# Shaping a minibinder for segregation and condensation protein B

The binder covers a largely helical surface of segregation and condensation protein B from Hypnocyclicus thermotrophus, where nonpolar side chains lie among charged ones and short loops. The structures and binding effects described here, however plausible, are computed rather than measured.

Target: MLNELEAILFLKAKDISMKELANFFELDIEDMKRALFQLKELRKDNGINVKIENEKVSLVTNPNCGEAVYRYFNPEVKPKKLSRAAFETLTIIAYNGPITKSEIEKIRGVNVDGVVSSLHEKKLVKVVGKAEKIGNPNLYEVTEDFCAYLNINSLEELPNYREIREKIKENQENKNNKDGEEIGKNKN

Starting binder: MSEQRKLAIAAFLSLEALLAGKKPPKTLEEVERAVEEYAATTGGEMAKGMTPEDIEEIFDLVSADDDQ

Here is the predicted structure of the unmutated complex.
């Protein structure tokens, strides 16, 4: 079963719900979880790992291979060659995304059109939607190539990620109670 | 200085250390030095109006992980 499970995950190339797998193998959800966890443990030191998140399962590259994978698919991009301005902007997008260019400019205090365009060309950031503001500006996030660049599987692995994002949310709420912030902008 | 800028500087220092294969700054003096170096380069606008209290808040943020 574990080999068949791995083969299915490989060919699916996207996450699959645990319920879908349990139904296919005619297992209850607890037995399916047990098999998936066993497969994850078997693969933990391999180049391909099992990711289990939000009741969904997928195959992912091991984070310790991320730099090599990034270089292979991005041979003209050299991560240690990013300008300091590009790295600052990339960091803001990583911790604050989804975010618009004007929001990045508010934090940085300078125009970011060129830097964001460069990061997009390097496939480190992508457009993920449009903001509900005048002009419907693009919303940016970092990409899976960014995660490979850092040898991580998800943004949760960024240093201080949870703490900093919680503070970002708290500060937006606190500013609604102080001068100069918009009232009721709790989530949009 | 704005809270969003403090958070962005804390994130930058944390991520820069990770990419360099170094431990994040662990003491207030180390954070002060890192912030001063950041401000002296392309980060001058981000660091504009920084106070000693701002540096202490950045220190608290970057040291919160118990040195992971």
């Amino acid at each position: 079963m574990l080999n068949e499970l791995e083969a299915i995950l490989f060919l699916k190339a996207k996450d699959i719900s645990m319920k879908e797998l349990a139904n296919f193998f005619e297992l209850d959800i607890e037995d399916m979880k047990r098999a998936l966890f066993q497969l994850k443990e078997l693969r933990k030191d391999n180049g391909i790992n099992v990711k289990i998140e939000n009741e969904k399962v997928s195959l992912v590259t091991n984070p310790n291979c991320g730099e090599a994978v990034y270089r292979y698919f991005n041979p003209e991009v050299k991560p240690k060659k990013l300008s300091r301005a590009a790295f600052e902007t990339l960091t803001i997008i990583a911790y604050n995304g989804p975010i618009t260019k004007s929001e990045i400019e508010k934090i940085r205090g300078v125009n970011v059109d060129g830097v964001v365009s460069s990061l997009h060309e390097k496939k480190l950031v992508k457009v993920v939607g449009k903001a509900e503001k005048i002009g419907n500006p693009n919303l940016y996030e970092v990409t899976e190539d960014f995660c490979a660049y850092l040898n991580i599987n998800s943004l949760e692995e960024l240093p201080n990620y949870r703490e900093i994002r919680e503070k970002i949310k708290e500060n937006q709420e606190n500013k609604n109670n102080k001068d100069g912030e918009e009232i009721g902008k709790n989530k949009n | 200085m704005s809270e969003q800028r403090k958070l962005a500087i804390a994130a930058f220092l944390s991520l820069e250390a990770l990419l360099a294969g170094k431990k994040p700054p662990k003491t207030l003096e180390e954070v002060e030095r890192a912030v001063e170096e950041y401000a002296a380069t392309t980060g001058g606008e981000m660091a504009k109006g920084m106070t000693p209290e701002d540096i202490e808040e950045i220190f608290d943020l970057v040291s919160a992980d118990d040195d992971q």

Positions up to 68 refer to the binder, and all higher numbers to the target. Each variant is built on and compared with the incumbent, the best design so far.

## 1. F12H+L15Y

Problem: What would you expect from F12H+L15Y?

Solution: Expect far weaker binding. In the starting binder's first helix, Phe12 rests against the target's Arg84, Phe87 and Glu88, and Leu15 against Phe87, Thr91 and Leu150. The variant has no reliable modelled placement. More polar side chains may suit this largely nonpolar patch poorly.

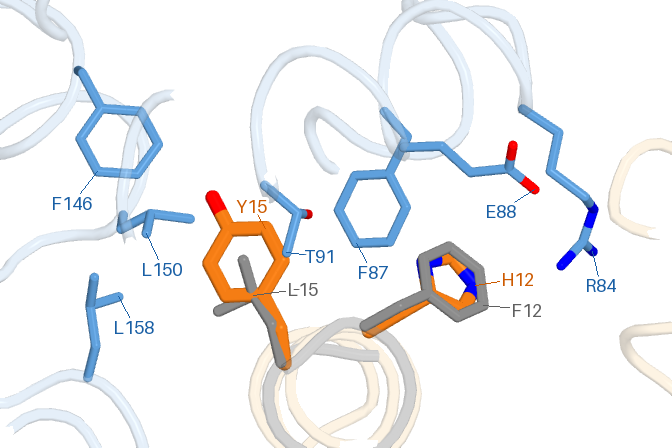
F12H+L15Y near the target's Phe87, Glu88 and Leu150, with old side chains gray, new ones orange and target residues blue. In every panel, a dashed line is a polar contact in that particular model; only those that persist from model to model count as bonds in the text.

## 2. A11I+F12Y+L19I

Problem: Should we worry about A11I+F12Y+L19I?

Solution: Yes, binding is predicted to worsen greatly. Ala11 sits against the target's Tyr95, and Leu19 against Phe87 and Leu150. Branched isoleucine might crowd either site, but the variant's position is too uncertain to tell.

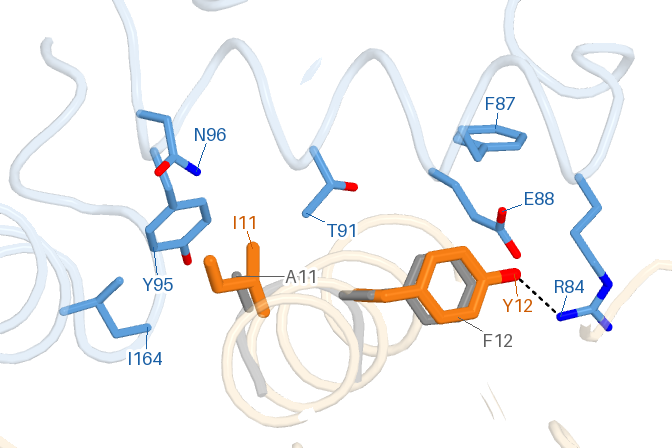
A11I and F12Y near the target's Phe87, Glu88 and Tyr95.

## 3. S14H+L19M

Problem: What does S14H+L19M do to affinity?

Solution: It lowers predicted affinity. Ser14 touches the target's Pro159 and hydrogen-bonds to Asn160. Histidine may be too bulky beside that loop, though without a trustworthy docked structure, Met19 cannot be excused.

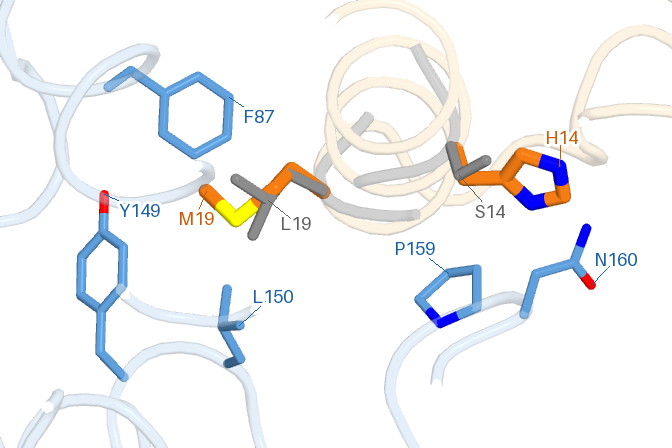
S14H+L19M near the target's Phe87, Leu150, Pro159 and Asn160.

## 4. E16P+L19P

Problem: How would binding shift with E16P+L19P?

Solution: It would likely weaken sharply. Glu16 forms a salt bridge with the target's Arg84, which proline cannot do. No convincing complex emerges, probably because prolines, lacking a backbone amide hydrogen, disrupt the first helix.

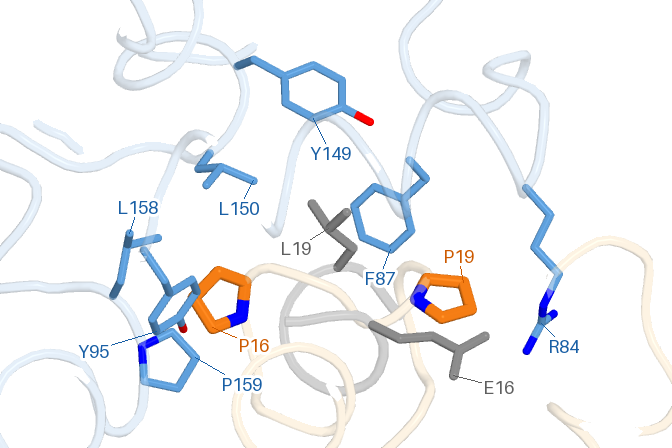
E16P+L19P laid onto the earlier design's pose, near the target's Arg84, Phe87 and Leu150.

## 5. L7Y+S14Y+T42W

Problem: Is binding diminished in L7Y+S14Y+T42W?

Solution: Yes, greatly, according to the prediction. Leu7 nestles against the target's Ile164, Lys167 and Ile168, while Thr42, in a loop, touches Arg84. Large rings may overfill these sites or the space around Ser14, but the variant finds no dependable fit to inspect.

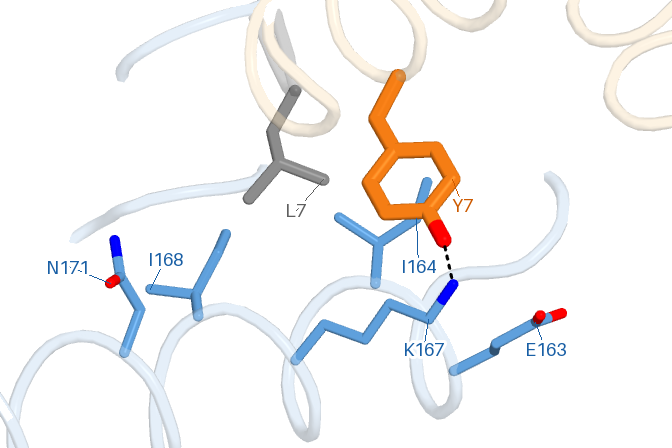
L7Y near the target's Ile164, Lys167 and Ile168.

## 6. Q4E+E16Y+D65G

Problem: Does Q4E+E16Y+D65G strengthen, weaken or preserve binding?

Solution: It strengthens it, by this estimate. Glu4 keeps glutamine's contact with the target's Ile107 and adds a salt bridge to Lys175. Tyr16 trades the Arg84 salt bridge for packing against Phe87. In the third helix, Gly65 hydrogen-bonds to Asn160 through its backbone and removes an acid that sat near Glu163. Any of these could help, and the variant becomes the incumbent.

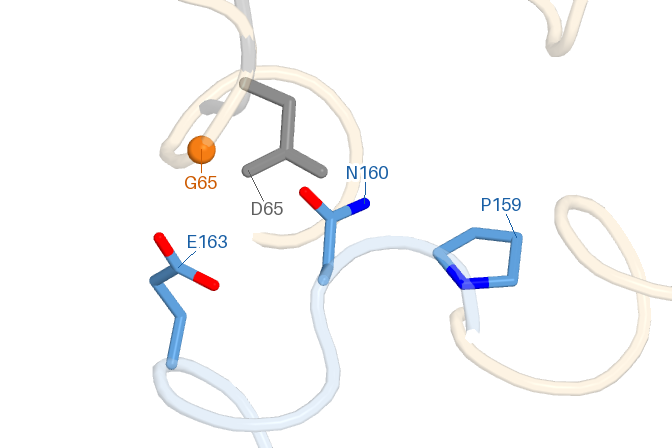
D65G near the target's Asn160 and Glu163.

## 7. E4Q+F12Y+L19Q+G44S

Problem: What would you expect from E4Q+F12Y+L19Q+G44S?

Solution: Expect stronger binding, probably. Gln4 gives up the Lys175 salt bridge, and Tyr12 keeps phenylalanine's contacts with Phe87 and Glu88. Gln19 stays against Phe87 but exchanges Leu150 for a hydrogen bond to Tyr149. Ser44 bonds to Glu88, where glycine had no lasting contact. The new hydrogen bonds may outweigh the losses, and Tyr12, also in variant 2, is evidently tolerable here. All four replacements carry forward.

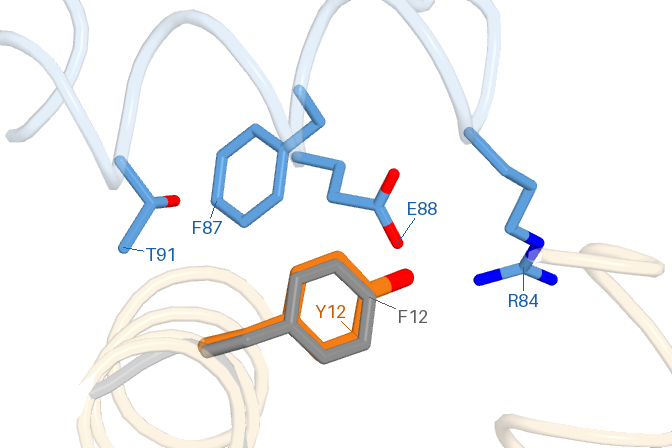
F12Y near the target's Phe87 and Glu88.

## 8. T41S+D60E+A64E

Problem: Should we worry about T41S+D60E+A64E?

Solution: No, predicted binding stays about the same. Ser41, in the second helix, touches the target's Arg84 as threonine does. Position 60 remains out of steady contact, and position 64 merely grazes Lys167 instead of Glu163. The incumbent stays.

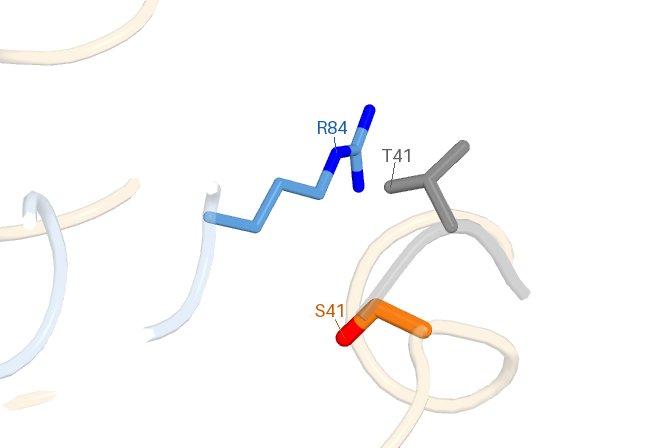
T41S beside the target's Arg84.

## 9. E3V+Y12P

Problem: What does E3V+Y12P do to affinity?

Solution: It lowers predicted affinity steeply. Glu3 touches the target's Asn171, and Tyr12 covers Phe87 and Glu88. The variant cannot be placed with confidence. Proline is the likelier cause, since it removes the ring and may bend the helix.

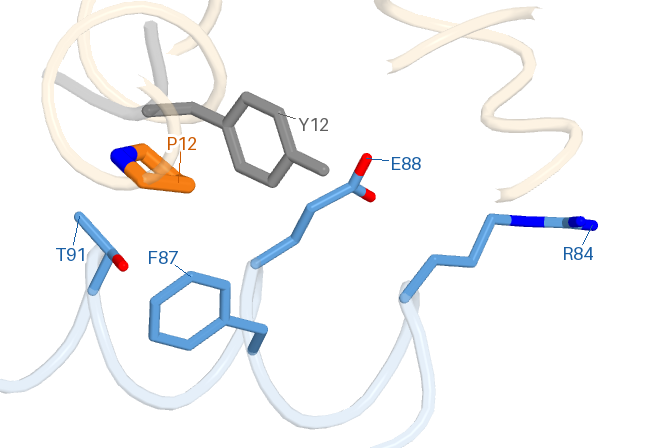
Y12P near the target's Phe87 and Glu88.

## 10. Q4E+L18F+L28P

Problem: How would binding shift with Q4E+L18F+L28P?

Solution: It would probably strengthen. Glu4 regains the Lys175 salt bridge and hydrogen-bonds to Asn171. Phe18 keeps leucine's contact with Pro159 and also reaches Ile152, while position 28 stays off the interface. These gains plausibly outweigh Gln19 losing its bond to Tyr149. This is the new incumbent.

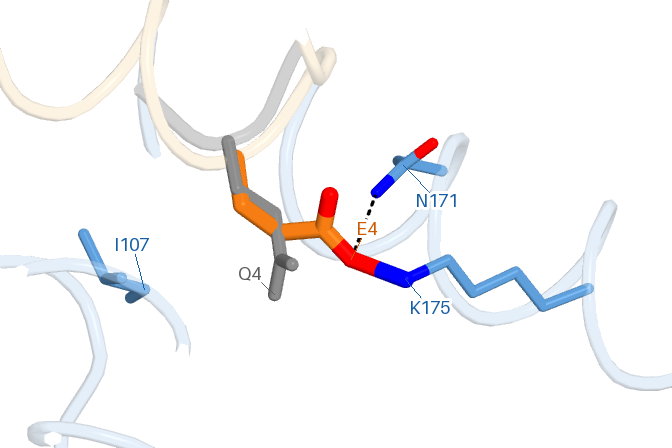
Q4E near the target's Ile107, Asn171 and Lys175.

## 11. E4K+V62A

Problem: Is binding diminished in E4K+V62A?

Solution: Yes, modelled binding falls greatly. Lys4 still touches the target's Ile107 but loses the bonds to Asn171 and Lys175. Ala62 keeps valine's backbone bond to Asn160, while Leu15 loses Leu150 and the binder's loop loosens. Since Gln4 manages without the salt bridge, repulsion from Lys175 or poorer internal packing around Ala62 may contribute.

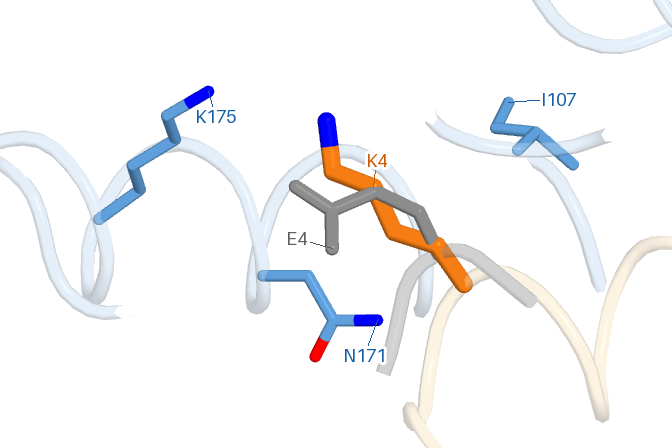
E4K near the target's Ile107, Asn171 and Lys175.

## 12. L7W+S44D+M46R

Problem: Does L7W+S44D+M46R strengthen, weaken or preserve binding?

Solution: It weakens it, by this estimate. Trp7 leaves the target's Lys167 but adds Ile92, Asn96 and Ile107. Asp44 replaces serine's hydrogen bond to Glu88 with a nearby like charge. Met46 lies against Glu88, Ile107 and Arg108, whereas Arg46 only brushes Arg108. Mismatched charges in the loop may cost more than any gain from tryptophan.

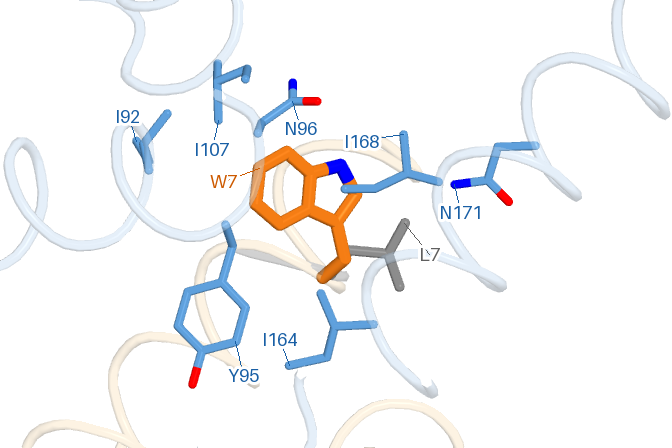
L7W among the target's Ile92, Asn96, Ile107, Ile164 and Ile168.

## 13. F18M+Y38F

Problem: What would you expect from F18M+Y38F?

Solution: Expect roughly unchanged binding. Met18 keeps the target's Pro159 but loses Ile152. Phe38 still leans on Glu88, without tyrosine's hydrogen bond. A new salt bridge from Glu37 to Arg84 may compensate. The incumbent stays.

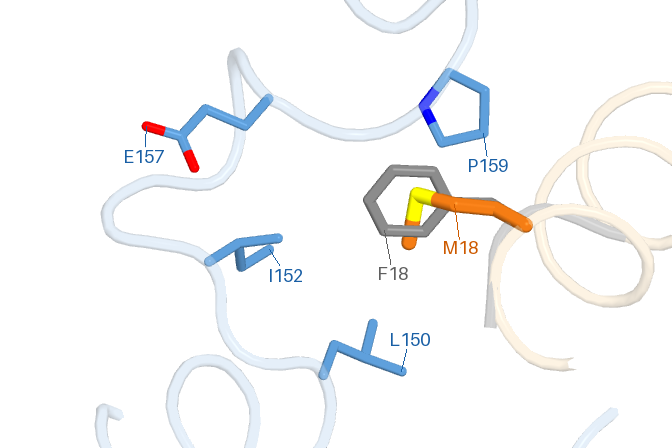
F18M near the target's Ile152 and Pro159.

## 14. V62I+D66S

Problem: Should we worry about V62I+D66S?

Solution: No, it is predicted to enhance binding. Ile62 keeps the backbone bond to the target's Asn160, and Ser66 skims that residue, where aspartate had no steady contact. The Glu37 bridge to Arg84 appears, but it also does so in variant 13, so the contacts do not clearly explain the gain. Both replacements carry forward.

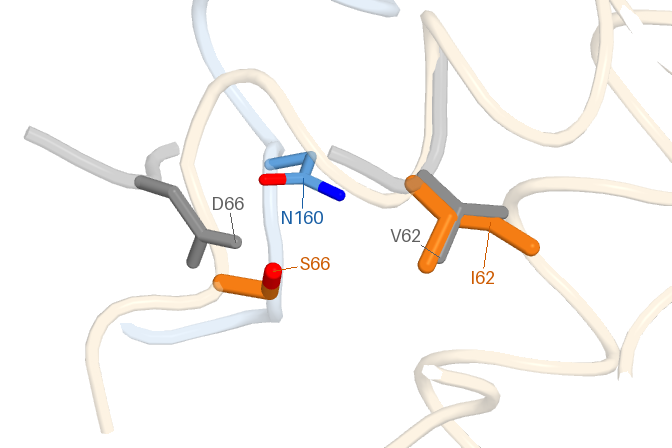
V62I+D66S near the target's Asn160.

## 15. Y38F+S44P+E45D+G65E

Problem: What does Y38F+S44P+E45D+G65E do to affinity?

Solution: It lowers predicted affinity greatly. Phe38 and Pro44 both forfeit hydrogen bonds to the target's Glu88. Asp45 only grazes Arg108 and Gly109, losing glutamate's backbone bond to Arg108. Glu65 contacts Pro159 and Asn160 but returns an acid to the vicinity of Glu163. Since variant 13 tolerates Phe38, the loop changes and this repulsion are likelier causes.

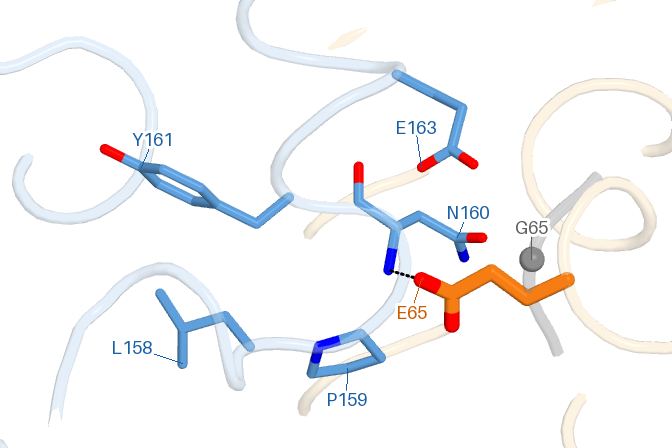
G65E near the target's Pro159, Asn160 and Glu163.

## What this target wants

The best design is variant 14, predicted to bind far better than the start, with a confidently modelled interface.

Final binder: MSEERKLAIAAYLSLYAFQAGKKPPKTPEEVERAVEEYAATTGSEMAKGMTPEDIEEIFDLISAGSDQ

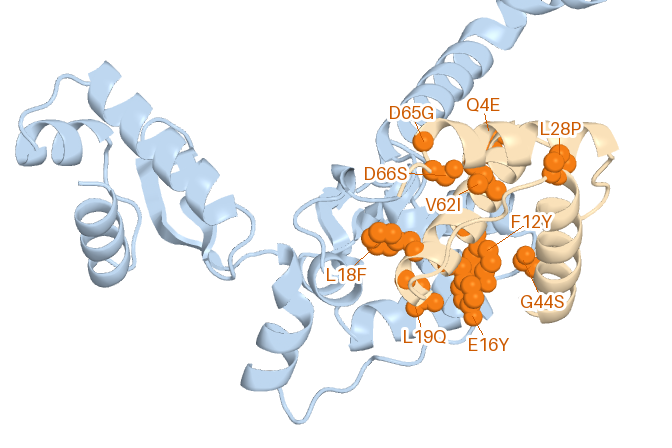
The final complex, with the target pale blue, the binder pale orange and side chains that differ from the start as orange spheres.

Because replacements come in groups, individual preferences remain inferences. The predictions favor an intact first helix that sets Leu7 against the target's Ile164 and Ile168, small Ala11 against Tyr95, and Tyr12, Leu15 and Tyr16 around Phe87. They also favor a small residue at 14 and a nonpolar one at 18 beside Pro159, while 19 accepts glutamine.

Around this core, they favor glutamate at 4 facing Lys175, serine at 44 bonding to Glu88, and methionine at 46 against Ile107 and Arg108. The second helix meets Arg84 through Glu37 and Thr41, and the third holds Asn160 through the backbone of Leu61, Ile62 and Gly65.

The predictions disfavor proline in the first helix's binding face or at 44, added bulk at 7, 11 or 14, lysine at 4, arginine at 46, and acids at 44 or 65 near the target's glutamates.